# A nanobody against a Clostridium DUF1659 domain-containing protein

The target is a DUF1659 domain-containing protein from Clostridium, or possibly one domain of it: MEAKKDPKSTSLVIELKSGTNDSGADTFKKKSFSNVKVDAPINNILIVATAIASLLDAPIRNIMLNEVSILSEA

The starting nanobody, numbered sequentially rather than by an antibody scheme, is: QVQLVESGGGLVQAGGSLRLSCAVSGRTDSVQTTGWFRQAPGKEREFVAGITRLGGATYVADSAKGRFTISRDNAKNSVYLQMDSLKPEDTALYYCAANDYYSYRKVRRVDFYAYWGQGTQVTVSS

The two are predicted to dock like this:
């Protein structure tokens, strides 16, 4: 059996500190930005993500990608 | 926990150079931002330079632009401050500081940083 993986979508996710809970631990929220081209170079994605981060007031923990691919028989 | 140990301070004549090192240990993979601050006698601790893991961005205080360069060596878990064209006004205790977060607006603020070293003295004679 031959299988293939085809990229379907990519979204940029910025993980932000949203506050602290009653125990003093940090809490987080995620902002997602869809419409990232599935073949975009990673360096270009990071440049754009860093520019977006500079506009956000909240501290940033991580910049991440969500990637979805379709699996099928070739 | 993150621990920070500064080194490289000393006595130097005006116009000279020093390279400060900040060795980072503990949960080094969680550190997003590392900064250098300094405190002269009778003055408040002030921002000198900062570096982040996001995009390799660096920040340098106006008083140090063109003279000081901050860099990072991930293999050694170390951050460096190259100080050139030193002036007597640069005399201070220099602190390394770190945080698990990046914030464009807060990178220059003392209260942003969660981890601090004990400092290394830099003295610039005329």

All structures and binding outcomes here are computed predictions, and none comes from an experiment.

## CDR2 and CDR3 at the target's helix and loop

Round 1 changes the binder's glycine 55 to leucine in CDR2 and serine 103 to tyrosine in CDR3. The predicted verdict on binding is strongly favorable. Gly55, with no side chain, only grazes the target, whereas leucine settles against its helical Leu46 and Ile47. Ser103 likewise has little reach, but tyrosine lies along the target's loop at Asp57, Ala58 and Pro59 and hydrogen-bonds to Asp57.

Both substitutions appear to fill unused space with suitable chemistry, although their shares of the gain cannot be separated. This variant becomes the incumbent, the best design so far and the base for further substitutions.

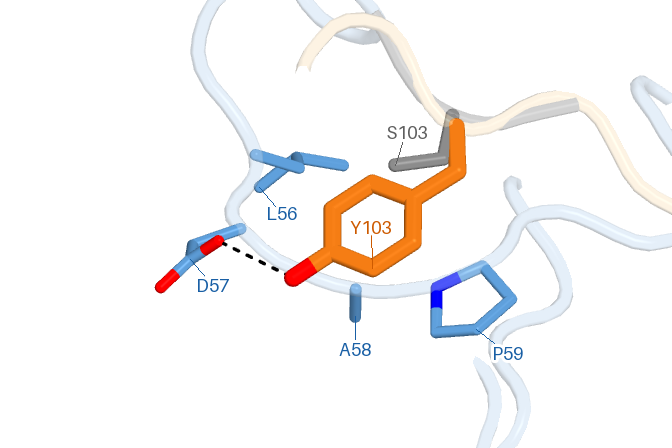
Serine 103 to tyrosine beside the target's Asp57, Ala58 and Pro59, with the old side chain gray, the new one orange and target residues blue. Here and below, any dashes link polar atoms that lie close in one sampled model; the description keeps to bonds found in a majority of the models.

Round 2 changes leucine 54 to tyrosine in CDR2. This variant is thought to be less able to bind the target. Leucine rests on the target's Ile63. Tyrosine keeps that contact, reaches the target's Leu46 and hydrogen-bonds to the Ile63 backbone, but the binder's Tyr102 loses the target's Ala53. The local contacts do not explain the decline, a reminder that an extra hydrogen bond need not help. Leu54 stays.

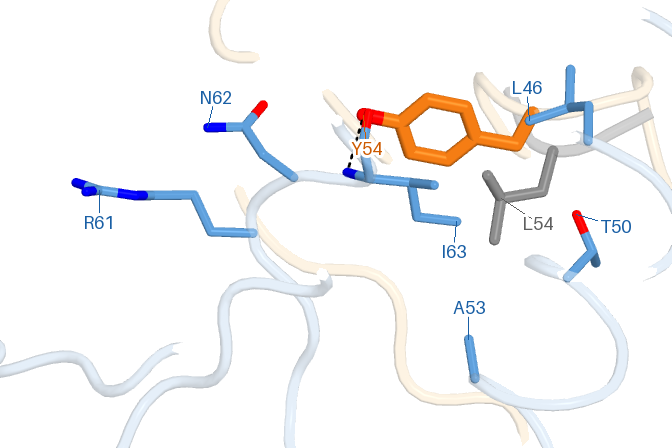
Leucine 54 to tyrosine, with target residues including Leu46 and Ile63.

Round 3 changes aspartate 100 to glutamate and arginine 105 to phenylalanine, both in CDR3. The pair makes predicted binding stronger. Asp100 hardly meets the target, and the longer glutamate comes near the target's Asp26, an unpromising meeting of like charges. Phe105 gives up arginine's salt bridge with the target's Asp57 and simply leans on that residue.

In CDR2, the binder's Leu54 gains the target's Thr50, and its Leu55 gains the target's Asn43. Better overall seating may outweigh the electrostatic costs, but neither substitution can claim the credit alone. Both enter the incumbent.

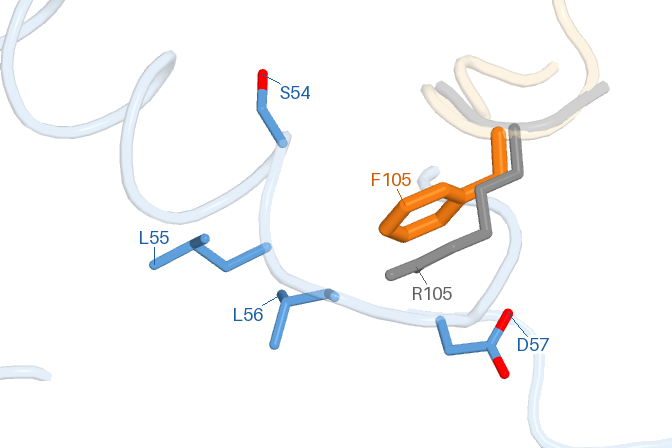
Arginine 105 to phenylalanine beside the target's Ser54, Leu55, Leu56 and Asp57.

Round 4 changes tyrosine 104 to lysine and phenylalanine 105 to tyrosine in CDR3. Once these are introduced, the modelled interaction weakens. Lysine preserves Tyr104's contact with the target's Ser54 and adds a hydrogen bond to its backbone, but Tyr105 only skims the target's Asp57, where phenylalanine had packed. The binder's Tyr101 also loses the target's Ile60, and the CDR2 contacts shift. The lost packing may cost more than the new bond returns, and the incumbent stands.

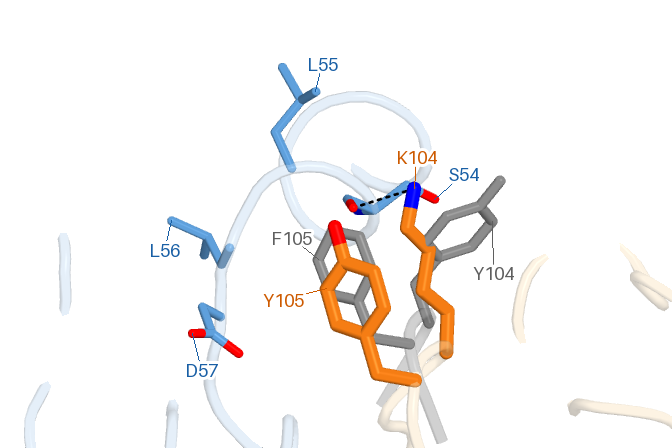
Tyrosine 104 to lysine and phenylalanine 105 to tyrosine, with the target's Ser54 through Asp57.

## CDR3 between the target's strands and loop

Round 5 changes the binder's tyrosine 101 to phenylalanine and tyrosine 103 to glycine. Basically, this pushes predicted binding sharply downward. In the incumbent, Tyr101 nestles among the target's strand residues Lys17, Phe28 and Arg61 and its loop residues Pro59 and Ile60, while hydrogen-bonding to Asp26. Phenylalanine lacks the hydroxyl for that bond, and glycine removes the ring that covers the target's loop. The variant has no reliable modelled placement, so these explanations rest on chemistry alone. It is set aside.

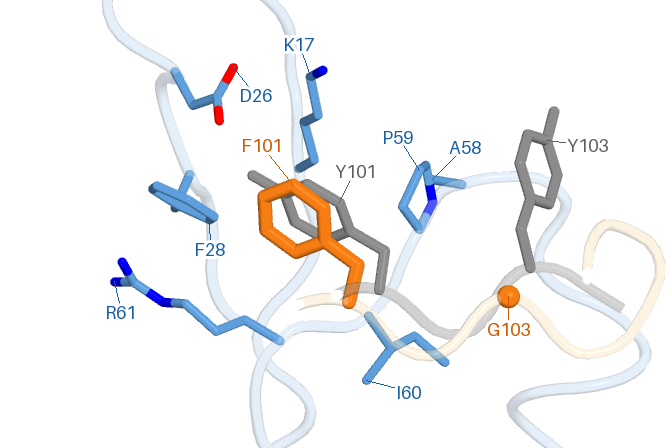
Tyrosine 101 to phenylalanine and tyrosine 103 to glycine, with target residues including Asp26, Phe28 and Pro59.

Round 6 changes tyrosine 101 to methionine and tyrosine 104 to arginine. The expected effect is a much looser hold on the target. Methionine touches the same nonpolar surfaces as tyrosine but makes no bond to the target's Asp26. Arg104 trades packing on the target's Ser54 for a hydrogen bond to its backbone, while the binder's Tyr102 loses a hydrogen bond to that serine. Filling the space at 101 may not be enough, though the arginine could share the blame. Neither is kept.

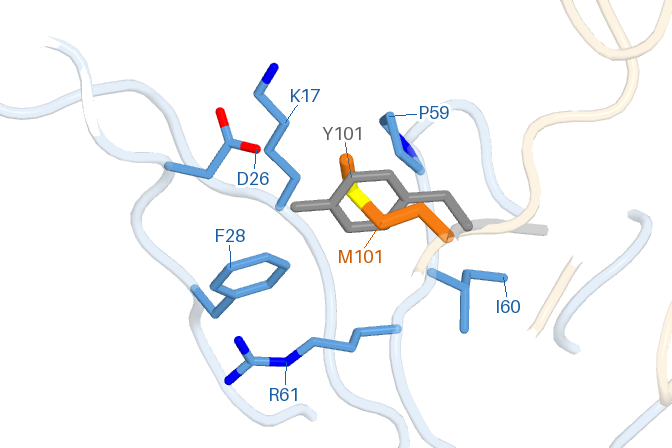
Tyrosine 101 to methionine among the target's Lys17, Asp26, Phe28, Pro59, Ile60 and Arg61.

Round 7 changes tyrosine 101 to histidine and tyrosine 102 to leucine. The computed verdict on binding is strongly unfavorable. In the incumbent, Tyr102 rests on the target's Ala53 and Ile60, bonds to Ser54, and forms a backbone-to-backbone hydrogen bond with Ile60. Leucine offers no polar side-chain group, and histidine at 101 may be too short to reach the target's Asp26. No trustworthy pose emerges to check either idea, and both tyrosines remain.

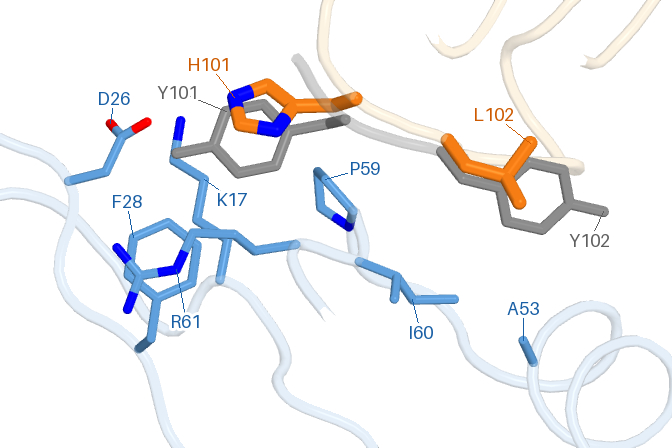
Tyrosine 101 to histidine and tyrosine 102 to leucine, with target residues including Asp26, Ala53 and Ile60.

Round 8 changes tyrosine 101 to isoleucine and phenylalanine 105 to leucine. This variant is thought to be far less able to bind. Isoleucine branches close to the backbone and has neither tyrosine's reach nor its hydroxyl, while leucine replaces the flat ring lying against the target's Asp57. The complex cannot be modelled with confidence, so the new contacts are unknown. The incumbent is unchanged.

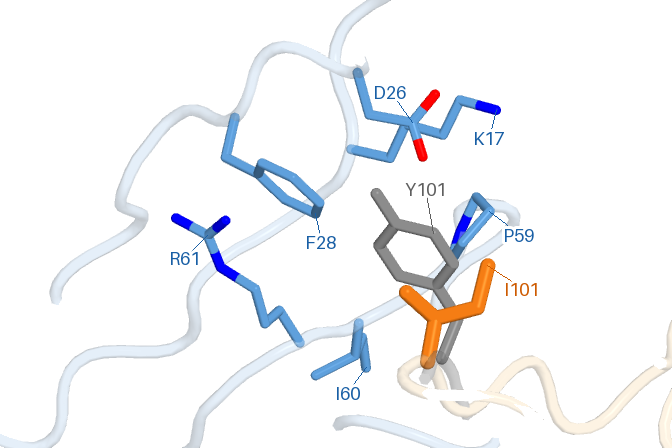
Tyrosine 101 to isoleucine, with target residues including Lys17, Asp26 and Phe28.

Round 9 changes tyrosine 102 to glutamine and tyrosine 103 to tryptophan. Together they make predicted binding weaker. Tryptophan reproduces Tyr103's packing along the target's loop and its hydrogen bond to Asp57. Glutamine retains the backbone bond to the target's Ile60 but loses the packing on Ala53 and Ile60 and the bond to Ser54. Position 102 is thus the likelier source of the decline, although it is not tested alone. Neither substitution is carried forward.

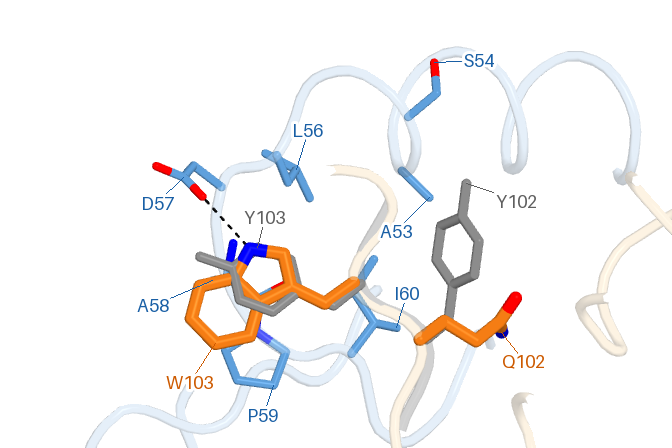
Tyrosine 102 to glutamine and tyrosine 103 to tryptophan, with target residues including Ala53, Ser54, Asp57 and Ile60.

## The CDR3 and CDR2 contact patches

Round 10 changes the binder's glutamate 100 to phenylalanine and tyrosine 104 to asparagine. With these introduced, the modelled interaction persists essentially unaltered. Phenylalanine removes the like charge near the target's Asp26 but only brushes its Ile60. Asparagine still packs against the target's Ser54 and bonds to its backbone, while the binder's Tyr102 loses its bond to that serine. Either both positions are tolerant or their effects cancel. The incumbent keeps its place.

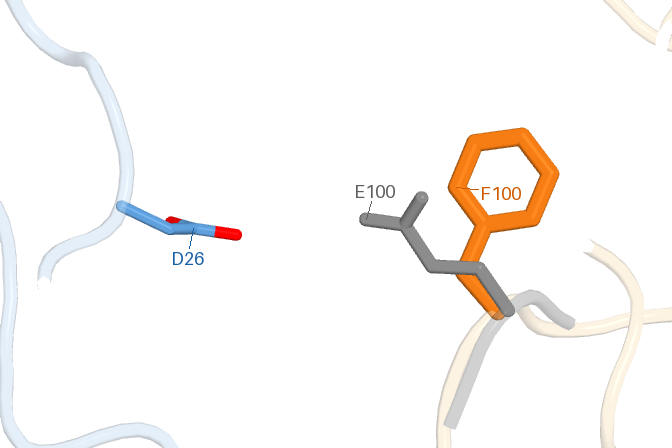
Glutamate 100 to phenylalanine, shown with the target's Asp26.

Round 11 changes arginine 53 to phenylalanine and leucine 54 to serine in CDR2. In short, this pushes expected binding downward. Neither residue at 53 makes lasting contact with the target. Serine still touches the target's Ile63 but loses Thr50, and the binder's Leu55 shifts from the target's Asn43 and Leu46 toward Ala49, Thr50 and Ile63. A small polar residue at 54 may let CDR2 slip, though an indirect effect from 53 is possible. The variant is dropped.

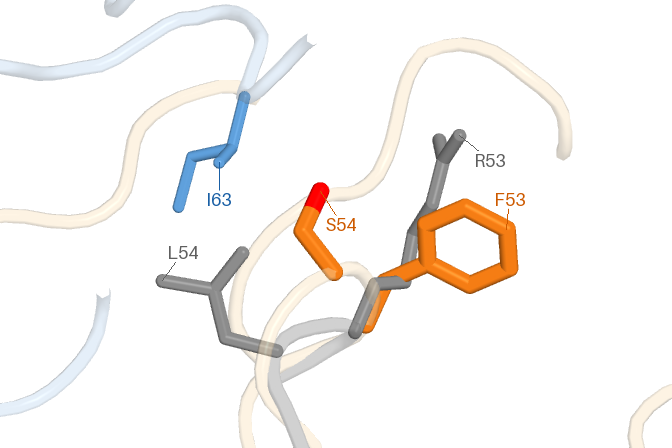
Arginine 53 to phenylalanine and leucine 54 to serine, with the target's Ile63 and the old binder laid onto the new pose.

Round 12 changes tyrosine 101 to leucine and tyrosine 103 to leucine in CDR3. The predicted effect is a looser hold on the target. Leu101 keeps much of the packing but loses the target's Ile60 and the bond to Asp26. Leu103 covers the target's loop and reaches Ala53, yet makes no bond to Asp57. The binder's Tyr102 and Phe105 also lose packing. These acidic sites seem to want a hydrogen-bond donor as well as bulk, and the tyrosines stay.

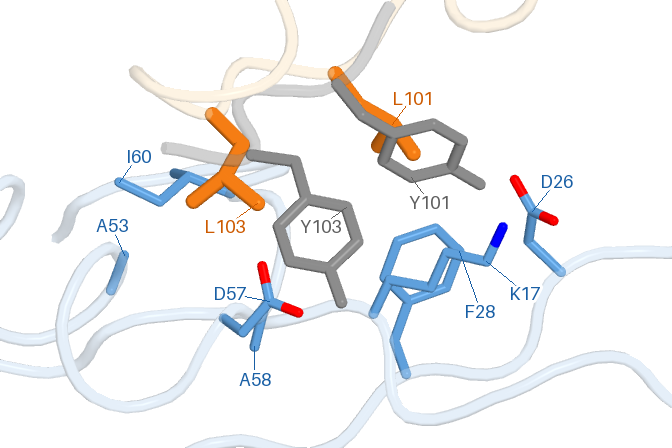
Tyrosine 101 to leucine and tyrosine 103 to leucine, with target residues including Asp26, Phe28 and Asp57.

Round 13 changes the binder's leucine 55 to phenylalanine and phenylalanine 105 to proline. The predicted binding verdict is unfavorable. Phe55 meets the same target residues as leucine, namely Asn43, Leu46 and Ile47. Pro105 loses the target's Asp57 and finds no stable partner, while the binder's Tyr101 and Tyr102 shed contacts. Proline's constrained backbone may distort CDR3, though a contribution from Phe55 cannot be excluded. Neither is adopted.

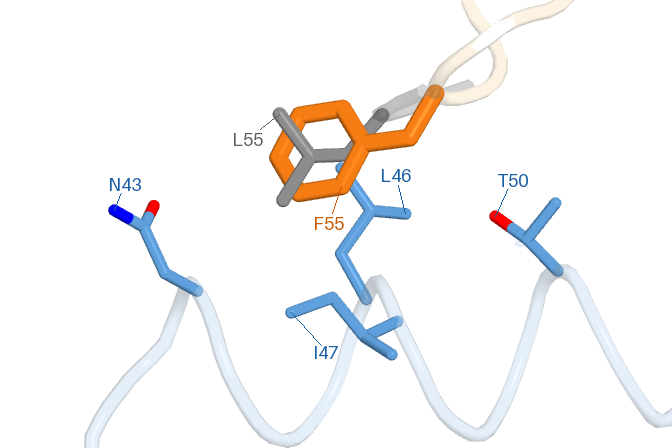
Leucine 55 to phenylalanine beside the target's Asn43, Leu46, Ile47 and Thr50.

Round 14 changes leucine 54 to phenylalanine in CDR2. This variant is thought to be about as able to bind as the incumbent. The ring keeps the target's Ile63 and exchanges Thr50 for Ile60 and Asn62, while the binder's Leu55 picks up Thr50 and releases Asn43. Since phenylalanine is tolerated, tyrosine's decline in round 2 may reflect its hydroxyl more than its size, although the incumbent was different then. Leu54 remains.

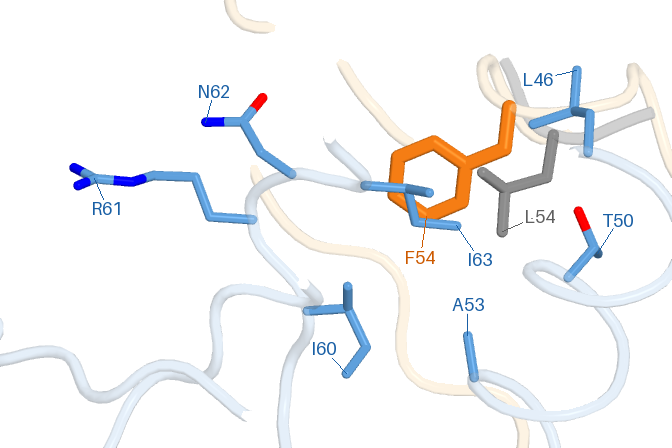
Leucine 54 to phenylalanine, with target residues including Thr50, Ile60, Asn62 and Ile63.

## CDR1 and the aromatic stretch of CDR3

Round 15 changes glutamine 32 to lysine in CDR1. The substitution makes computed binding stronger. Both side chains hydrogen-bond to the backbone of the target's Arg61, though lysine's charged amine may be the better donor. Elsewhere, the binder's Phe105 spreads onto the target's Ser54, Leu55 and Leu56, and its Glu100 no longer sits close to the target's Asp26. Contacts with the target's Asn43 and Ala53 are lost.

The gain belongs to this single substitution, even if part of it may arise through these distant adjustments. Lys32 joins the incumbent.

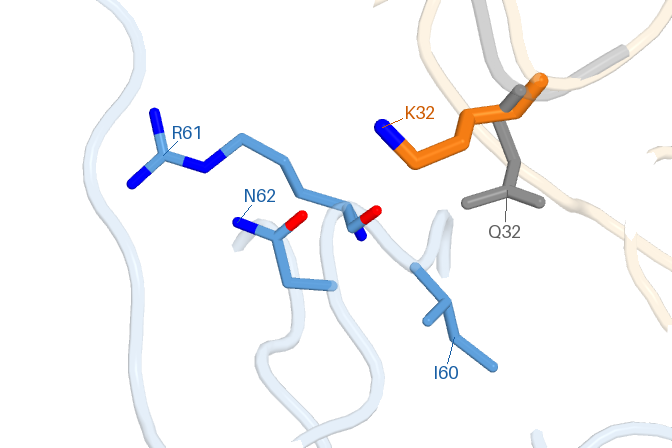
Glutamine 32 to lysine beside the target's Ile60, Arg61 and Asn62.

Round 16 changes tyrosine 104 to phenylalanine and phenylalanine 105 to tyrosine. Once these are in place, the predicted interaction stays about the same. Phe104 extends from the target's Ser54 along the helix to Thr50 and Ala53. Tyr105 withdraws from the target's Ser54, Leu55 and Leu56, keeping only Asp57. Packing gained at one position plausibly offsets packing lost at the other, and the incumbent is retained.

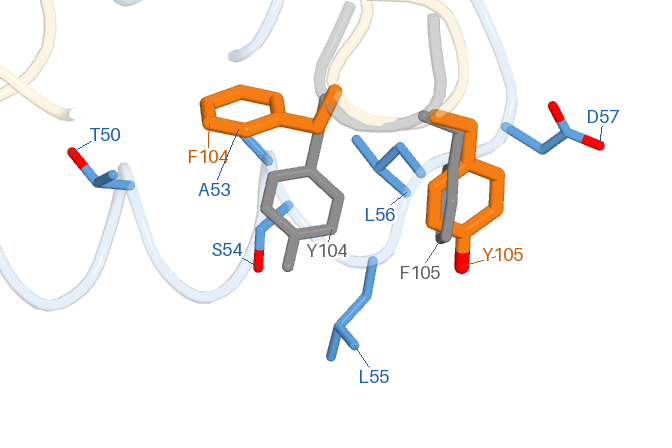
Tyrosine 104 to phenylalanine and phenylalanine 105 to tyrosine, with target residues including Thr50, Ala53, Ser54 and Asp57.

Round 17 changes tyrosine 101 to tryptophan. Basically, it pushes predicted binding downward. Tryptophan preserves tyrosine's packing, but now presses against the target's Asp26 without hydrogen-bonding to it. Nearby, the binder's Tyr104 gains the target's Ala53 and its Phe105 loses Ser54. With position 101 changed alone, this is the clearest sign that tyrosine's shape and hydroxyl suit the site. Tyr101 stays.

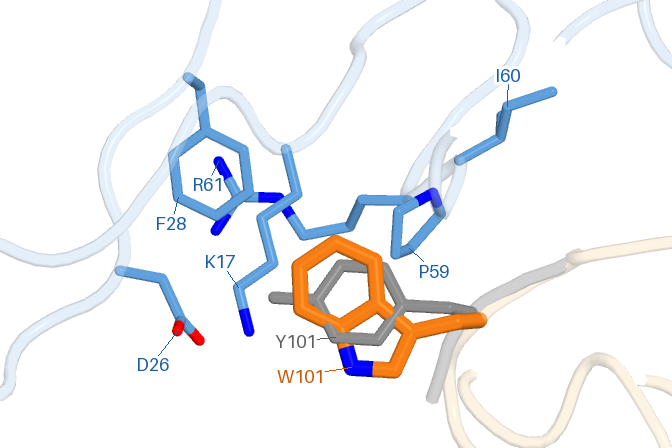
Tyrosine 101 to tryptophan among the target's Lys17, Asp26, Phe28, Pro59, Ile60 and Arg61.

## The whole interface

The best design overall comes from round 15 and carries Lys32, Leu55, Glu100, Tyr103 and Phe105. It has a confidently modelled interface and is predicted to bind far better than the starting nanobody.

Its sequence is: QVQLVESGGGLVQAGGSLRLSCAVSGRTDSVKTTGWFRQAPGKEREFVAGITRLLGATYVADSAKGRFTISRDNAKNSVYLQMDSLKPEDTALYYCAANEYYYYFKVRRVDFYAYWGQGTQVTVSS

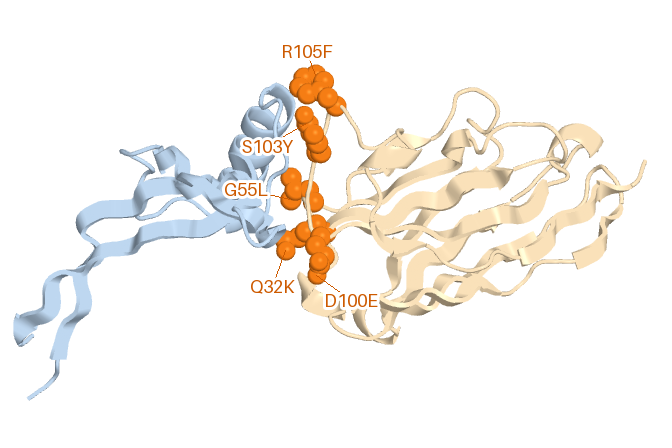
The whole final complex, with the target pale blue, the binder pale orange and side chains that differ from the start as orange spheres.

The predictions favor an aromatic CDR3 centered on the binder's Tyr101, whose ring fits between the target's strands and loop while its hydroxyl bonds to Asp26. Every variant that replaces it fares worse, though only tryptophan is tested alone. They also favor Tyr102 against the target's Ile60, a ring with a hydrogen-bond donor at 103 for the target's Asp57, and phenylalanine at 105 where the target's helix meets its loop. The binder's positions 100 and 104 appear more flexible in what they accept.

Outside CDR3, the predictions favor leucine or phenylalanine at binder position 54 against the target's Ile63, leucine at 55 against the target's Leu46 and Ile47, and lysine at 32 for the target's Arg61 backbone. They argue against tyrosine at 54 and, on the less direct evidence of paired substitutions, against serine at 54, proline at 105, and stripping the rings from 102 or 103. Above all, they favor side chains that keep close packing while supplying donors to the target's Asp26 and Asp57.